A binder for this streptococcal DNA-binding protein had to cover a mostly helical surface of mixed chemistry. Leucines, isoleucines and tyrosines offered nonpolar area to bury, but they lay among asparagines and charged side chains, which are costly to strip of water unless they gain a partner.

Target sequence: MQRLEVYKNYQHLYDLRMAILLNLSTIYLYNQDRNMCKQICYTLLEDAKNKKSYDRLAICYVRIGICTDDSKLIQKGFSLLELTDETSMLAHLKKEVETYHQPKEI

The starting design was an 80-residue minibinder with two helices facing the site: MSEKIRRLAKVAYKRIMKKIDQELDEFDKAGREEVKKSKNPEEALKEVKEARKKAKRFAESQAAEFRRASQKIIRRAKKQ

The predicted pose of the binder on its target:
């Protein structure tokens, strides 16, 4: 039992790493480095699934969708936030799409 | 956009360092409780000290990685 409590504190440091990765993905998105943003968001997505973090799930779906030009994935992220009544995050991610997802012409 | 990225990276780094201090304080609190509850406090203290050392090194390396990566992004953004 002693190691379980110490390992719970290691889990908090792993959560710190995920928060750092989230900030990096934001910076890569703003710099329009889609490949790096996408790669980081795949890692964050797996962690968000394991923790059932719906805000991070939606962030990852929307950002991967921006980075891969996948409107269905973007809408999946929006739908998740609508189902969980996260109106502030939904508005934020809609602004991200407007700013960083420029659909191909035609 | 380079200015916005630079400001974001600076704010994020400050928050990361503050969060590291907070998590290490929580680690120390949990470690003291583990030692108090242990039937072998001397062995528990040794394990907590080793875990604390690894936790600090891990957290600092993550912050350093963020700083290096963000500085690289800022330099590339200046060339655009």
């Amino acid at each position: 039992m002693q190691r379980l409590e110490v390992y719970k504190n290691y889990q908090h440091l792993y959560d710190l790493r995920m928060a750092i990765l989230l900030n990096l993905s934001t910076i890569y998105l703003y710099n329009q480095d889609r490949n790096m943003c996408k790669q980081i968001c795949y890692t964050l997505l797996e962690d968000a699934k394991n923790k059932k973090s719906y805000d991070r799930l939606a962030i990852c779906y929307v950002r991967i969708g921006i980075c891969t030009d996948d409107s269905k994935l973007i809408q999946k992220g929006f739908s998740l936030l609508e189902l969980t009544d996260e109106t502030s995050m939904l508005a934020h991610l809609k602004k991200e799409v407007e700013t960083y997802h420029q659909p191909k012409e035609i | 956009m380079s200015e916005k990225i630079r400001r974001l990276a600076k704010v994020a780094y400050k928050r990361i360092m503050k969060k590291i201090d907070q998590e290490l304080d929580e680690f120390d609190k949990a470690g003291r409780e583990e030692v108090k509850k242990s039937k072998n406090p001397e062995e528990a203290l040794k394990e907590v000290k080793e875990a604390r050392k690894k936790a600090k090194r891990f957290a600092e390396s993550q912050a350093a990685e963020f700083r290096r990566a963000s500085q690289k992004i800022i330099r590339r953004a200046k060339k655009q």

All structures and outcomes here were computed, and none was measured. Each step was compared with the current lead, the best design up to that point, and substitutions always refer to the binder.

## Step 1: E23Q

E23Q was predicted to be neutral. In the binder's first helix, E23 rested against target H12, and glutamine did the same. Removing the charge while keeping the shape made no evident difference, so the starting design remained the lead.

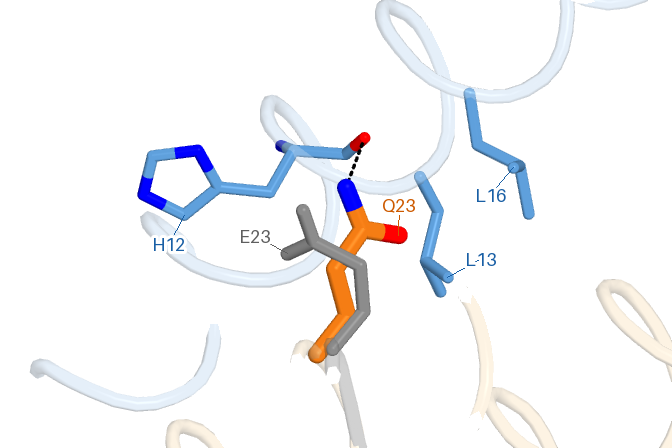
E23Q beside target H12, L13 and L16, with the old side chain gray, the new one orange and target residues blue. Each close-up shows one of several predicted models, with close polar atoms joined by dashes; the discussion ignores those that don't recur across predictions.

## Step 2: K54D

K54D left predicted affinity essentially unchanged and was not kept. Lysine and aspartate at this second-helix position both only grazed target Y10. The salt bridge from binder E65 to target R17 disappeared without an apparent penalty, suggesting that the complex depended little on it.

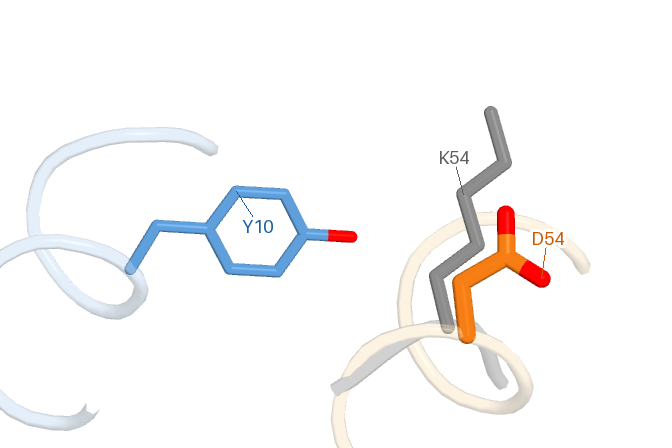
K54D with target Y10.

## Step 3: F58Y+A59L

Together, F58Y+A59L were predicted to be neutral. In the second helix, F58 had contacted target L13 and R17, whereas tyrosine retained only L13. Leucine at 59 settled against target L13 and L16, which alanine had scarcely reached, while binder Q62 lost its packing against R17. Gains and losses may have cancelled, and the pair was set aside.

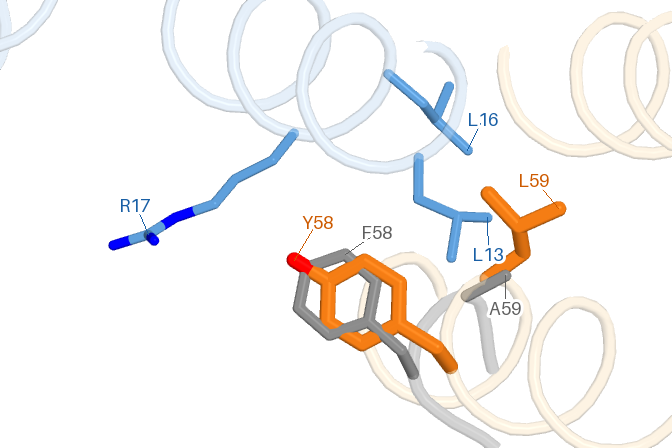
F58Y+A59L with target L13, L16 and R17.

## Step 4: K39L

With K39L, the design was predicted to bind about as tightly as before. Neither side chain made a lasting target contact from this binder loop, so leucine had no partner to bury itself against. Lysine stayed.

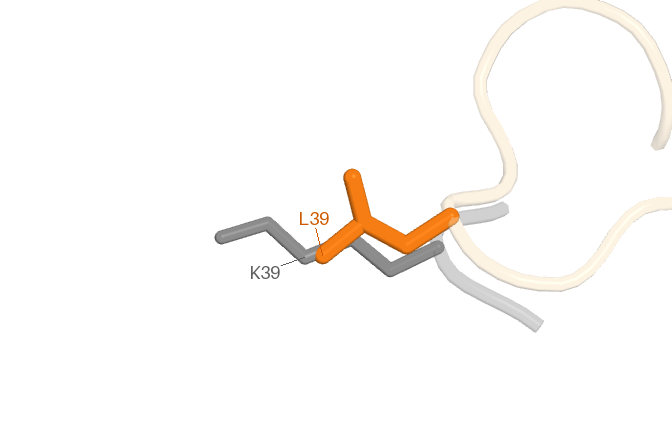
K39L, with no target residue near enough to be drawn.

## Step 5: A44E+A77V

A44E+A77V was not expected to alter affinity. Both positions lay in the second helix. Glutamate gave position 44 a new hydrogen bond to target Y7, while valine at 77, like alanine, only brushed target N31.

Elsewhere, binder F27 moved from target N9 to Y7, binder E34 reached target L4, and binder E47 formed a salt bridge with target K8. Target R17, however, lost its packing with binder Q62 and its salt bridge with binder E65. The contacts were redistributed for no net predicted gain, and neither substitution was retained.

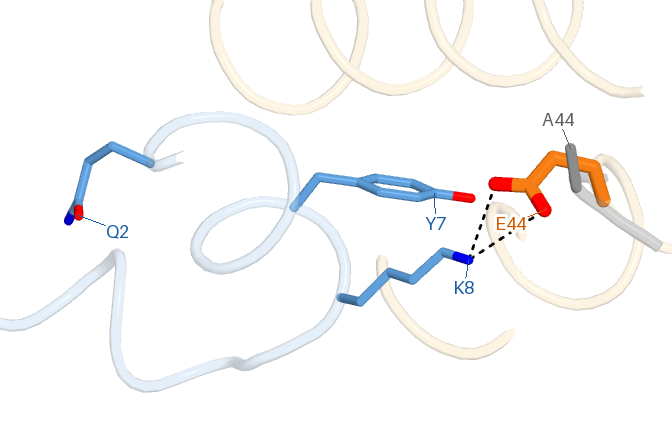
A44E with target Q2, Y7 and K8.

## Step 6: A44T

A44T was also predicted to be neutral. Threonine, like alanine, found no consistent partner on the target, and the bridge between binder E65 and target R17 again lapsed without evident cost. The lead did not change.

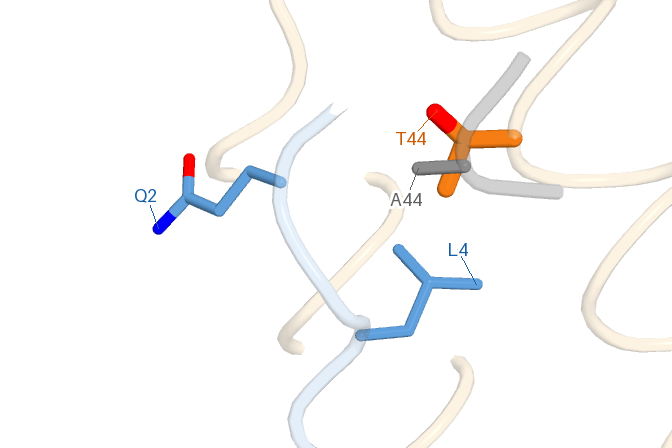
A44T with target Q2 and L4.

## Step 7: K4L

Predicted affinity held level with K4L. Near the start of the first helix, lysine and leucine both lay against target Y30. Lysine's hydrocarbon stem can cover an aromatic ring much as leucine does, which may explain the tie. K4 was retained.

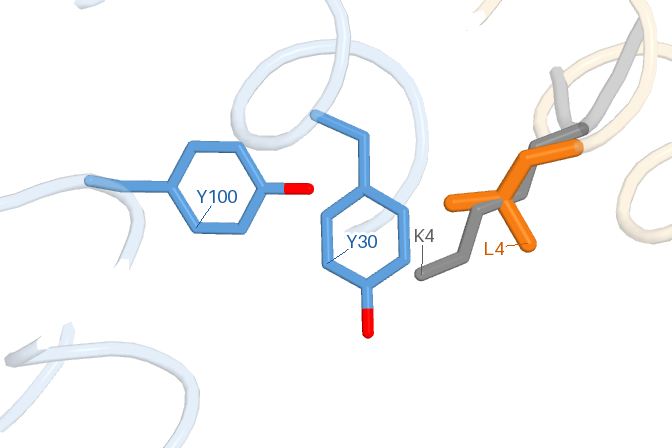
K4L with target Y30 and Y100.

## Step 8: E23I

E23I was expected to enhance affinity greatly. Isoleucine preserved the contact with target H12 and added target L16, while binder F27, a helical turn away, gained target L13.

Step 1 made this result easier to read. Glutamine had removed the same charge to no effect, so the benefit probably came from placing a branched, nonpolar side chain beside the target's leucines. This design became the current lead.

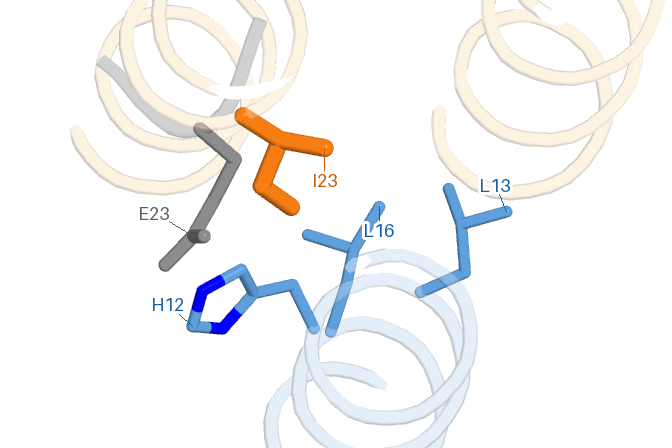
E23I with target H12, L13 and L16.

## Step 9: F27Y

F27Y was predicted to neither stabilize nor destabilize the complex. Phenylalanine had contacted target N9 and L13, and tyrosine kept only N9. The added hydroxyl was tolerated but brought no new hydrogen bond to the target, and F27 stayed.

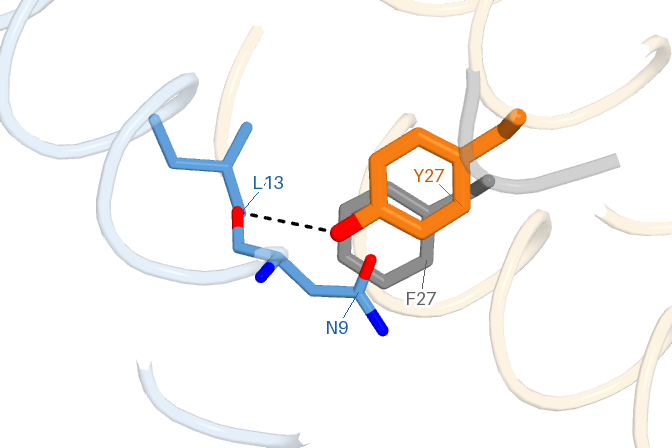
F27Y with target N9 and L13.

## Step 10: E34D

Predicted affinity increased with E34D. In the current lead, E34, late in the first helix, touched target Q2. Aspartate instead nestled against target L4 and E5 and hydrogen-bonded to the backbone of E5 and V6. Binder A30 also met target E5, and binder E47 gained a contact with target L4 and a hydrogen bond to Y7.

The charge was unchanged, which pointed to geometry. Backbone NH groups at the start of a helix lack their usual partners, and the shorter carboxylate was probably well placed to cap them. E34D joined E23I in the lead.

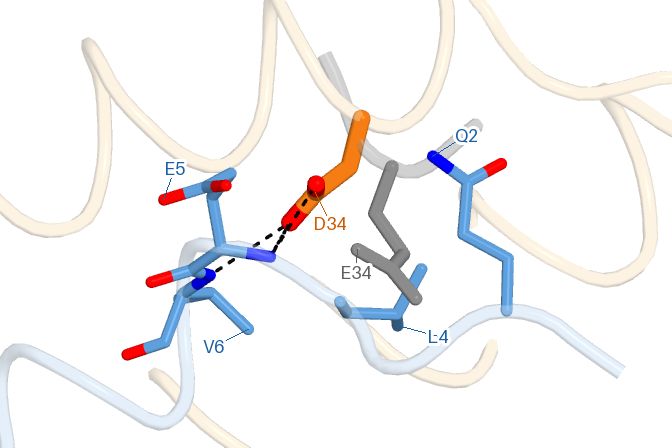
E34D with target Q2, L4, E5 and V6.

## Step 11: I5Y

I5Y was predicted to be strongly deleterious. Isoleucine, early in the first helix, sat against target Y30 and N31. Tyrosine kept both contacts and even added a hydrogen bond to the backbone of Y30, so the contacts did not explain the loss. The larger ring may have fitted poorly, and the substitution was discarded.

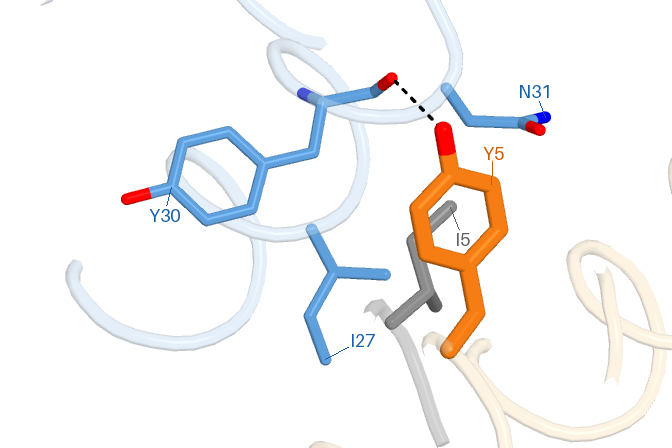
I5Y with target I27, Y30 and N31.

## Step 12: K54V

K54V made no appreciable difference to predicted affinity. Lysine had no persistent target contact in this lead, and valine merely skimmed target Y10. With positive, negative and nonpolar residues all tolerated, position 54 appeared peripheral, and it remained lysine.

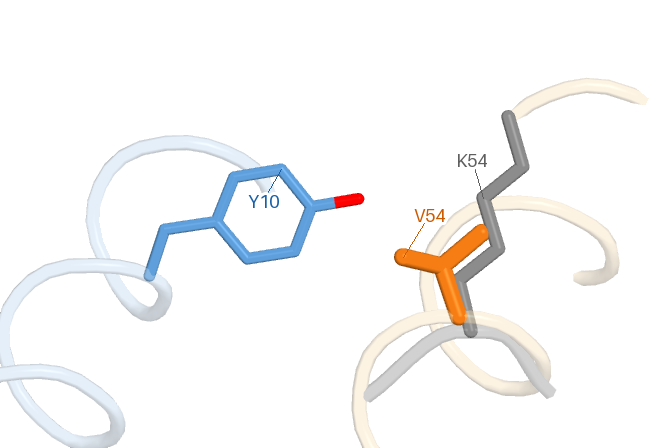
K54V with target Y10.

## Step 13: F27H+A59F

The F27H+A59F variant was predicted to bind much more weakly. By now, F27 lay among target V6, N9, Y10 and L13, but histidine made only glancing contact with N9 and H12. Phenylalanine at 59 engaged target L13 and L16 more fully than alanine had. The binder shifted: its Q62 gained target L16, its E26 lost a backbone hydrogen bond to target N9, and its A30 left target E5 and V6.

The smaller, more polar histidine may have filled its site poorly, or the new bulk at 59 may have displaced the binder. Neither substitution was tested alone, and both were dropped.

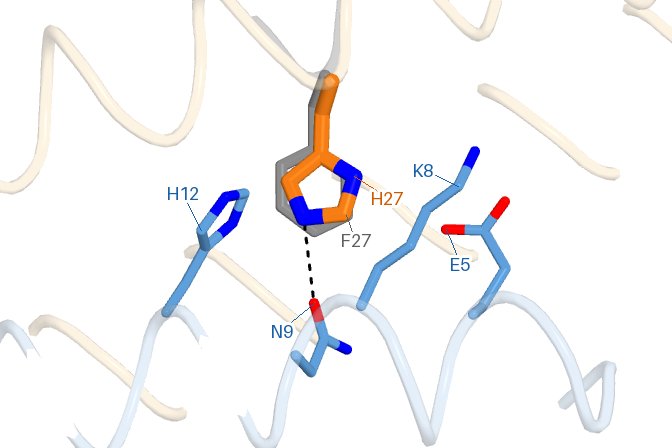
F27H with target E5, K8, N9 and H12, shown with the old binder laid onto the new pose.

## Step 14: K4L+F27D

K4L+F27D was predicted to destabilize the complex. Leucine at 4 again preserved the contact with target Y30, but aspartate at 27 kept only target Y10, giving up V6, N9 and L13. Binder E26 and A30 lost the same interactions as in step 13.

Because K4L alone had been neutral in an earlier lead, F27D was the likelier cause. A small, charged side chain could hardly replace a ring on this largely nonpolar patch. The lead stood.

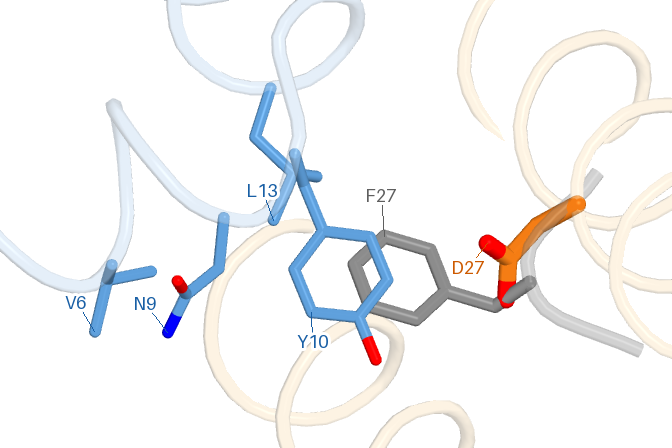
F27D with target V6, N9, Y10 and L13.

## Step 15: L8F+I73T

L8F+I73T was predicted to be beneficial. In the first helix, phenylalanine retained leucine's contacts with target T26, I27 and Y30 and extended to N23. In the second, threonine kept isoleucine's contacts with target I27 and N31 but relinquished Y28. Binder K4 also gained a hydrogen bond to target Y100, and binder I5 reached target I27.

The ring may have covered this helix face more completely, and a smaller, polar residue may have suited the neighborhood of N31. Their contributions could not be separated, and both entered the lead.

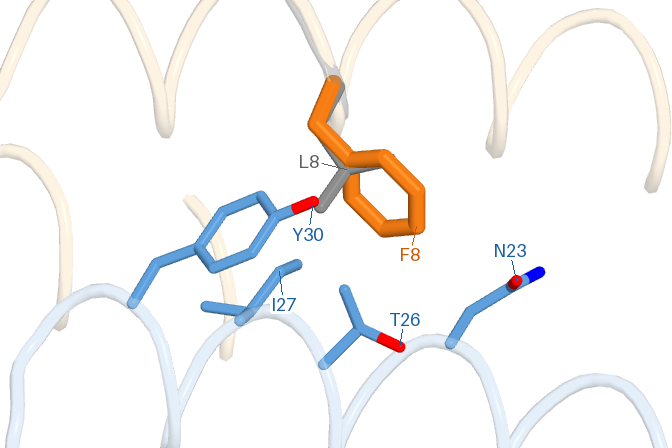
L8F with target N23, T26, I27 and Y30.

## Step 16: E26D

E26D was predicted to be neutral. This first-helix residue hydrogen-bonded to target N9 through its own backbone, so shortening the side chain left the interaction intact. Glutamate was kept.

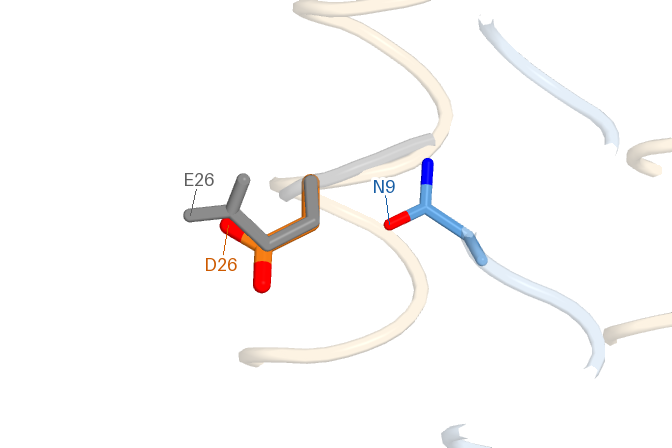
E26D with target N9.

## Step 17: V48I

No change in affinity was expected from V48I. The extra carbon turned a marginal touch between this second-helix position and target V6 into a steady contact, but perhaps buried too little surface to matter. It was not carried forward.

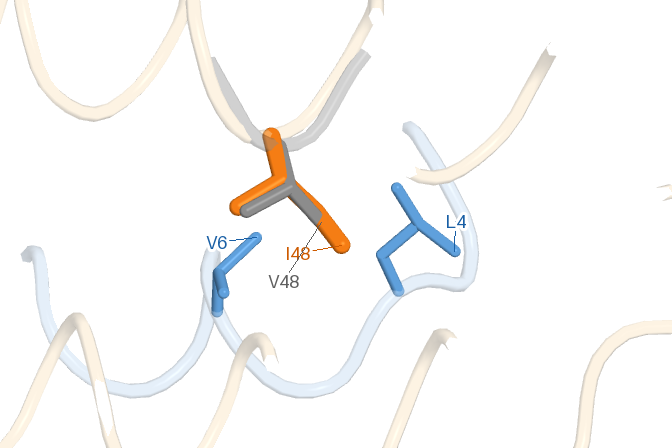
V48I with target L4 and V6.

## Step 18: I20L

Predicted affinity stayed about the same with I20L, and it was not adopted. Binder I20, in the first helix, had contacted target L16, whereas leucine did not do so consistently. Binder K19 and I23 also bordered L16 in the lead, which may have made this contact dispensable.

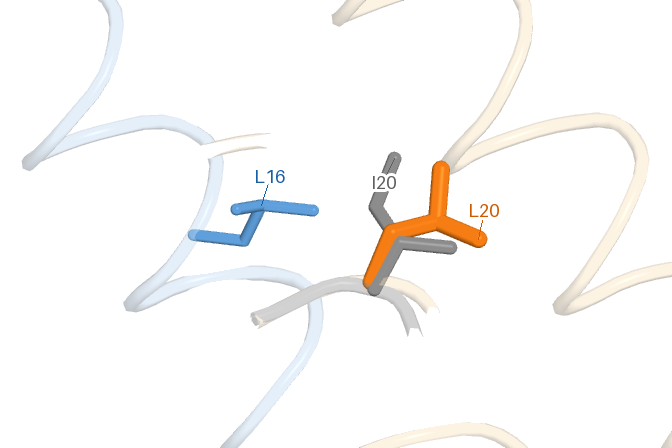
I20L with target L16.

## What the target wants from a binder

The best design carried L8F+E23I+E34D+I73T. It had a confidently modelled interface and was predicted to bind far more tightly than the starting design.

Final sequence: MSEKIRRFAKVAYKRIMKKIDQILDEFDKAGREDVKKSKNPEEALKEVKEARKKAKRFAESQAAEFRRASQKTIRRAKKQ

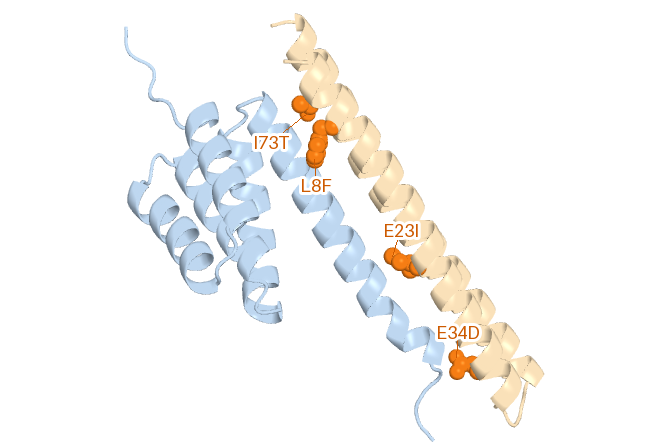
The final complex, with the target pale blue, the binder pale orange and side chains that differ from the start as orange spheres.

The predictions favored nonpolar coverage along the target's helices, with a polar anchor at one end. Binder position 23 did best with a branched hydrophobe against target H12 and L16. Position 27 suited phenylalanine, beside target V6, N9 and Y10, and tolerated tyrosine in an earlier lead. At 34, the short aspartate was preferred for bonding to the backbone of target E5 and V6.

At the other end, the models favored binder I5, with F8 and T73 as a pair, around target I27, Y30 and N31. Binder F66 covered target I20, N23, L24 and I27, although it was never varied.

The predictions argued against tyrosine at binder position 5 and against the combinations that put histidine or aspartate at 27. They offered no reward for the substitutions tried at peripheral positions 39, 44 and 54, and an added hydrogen bond or contact did not by itself raise predicted affinity.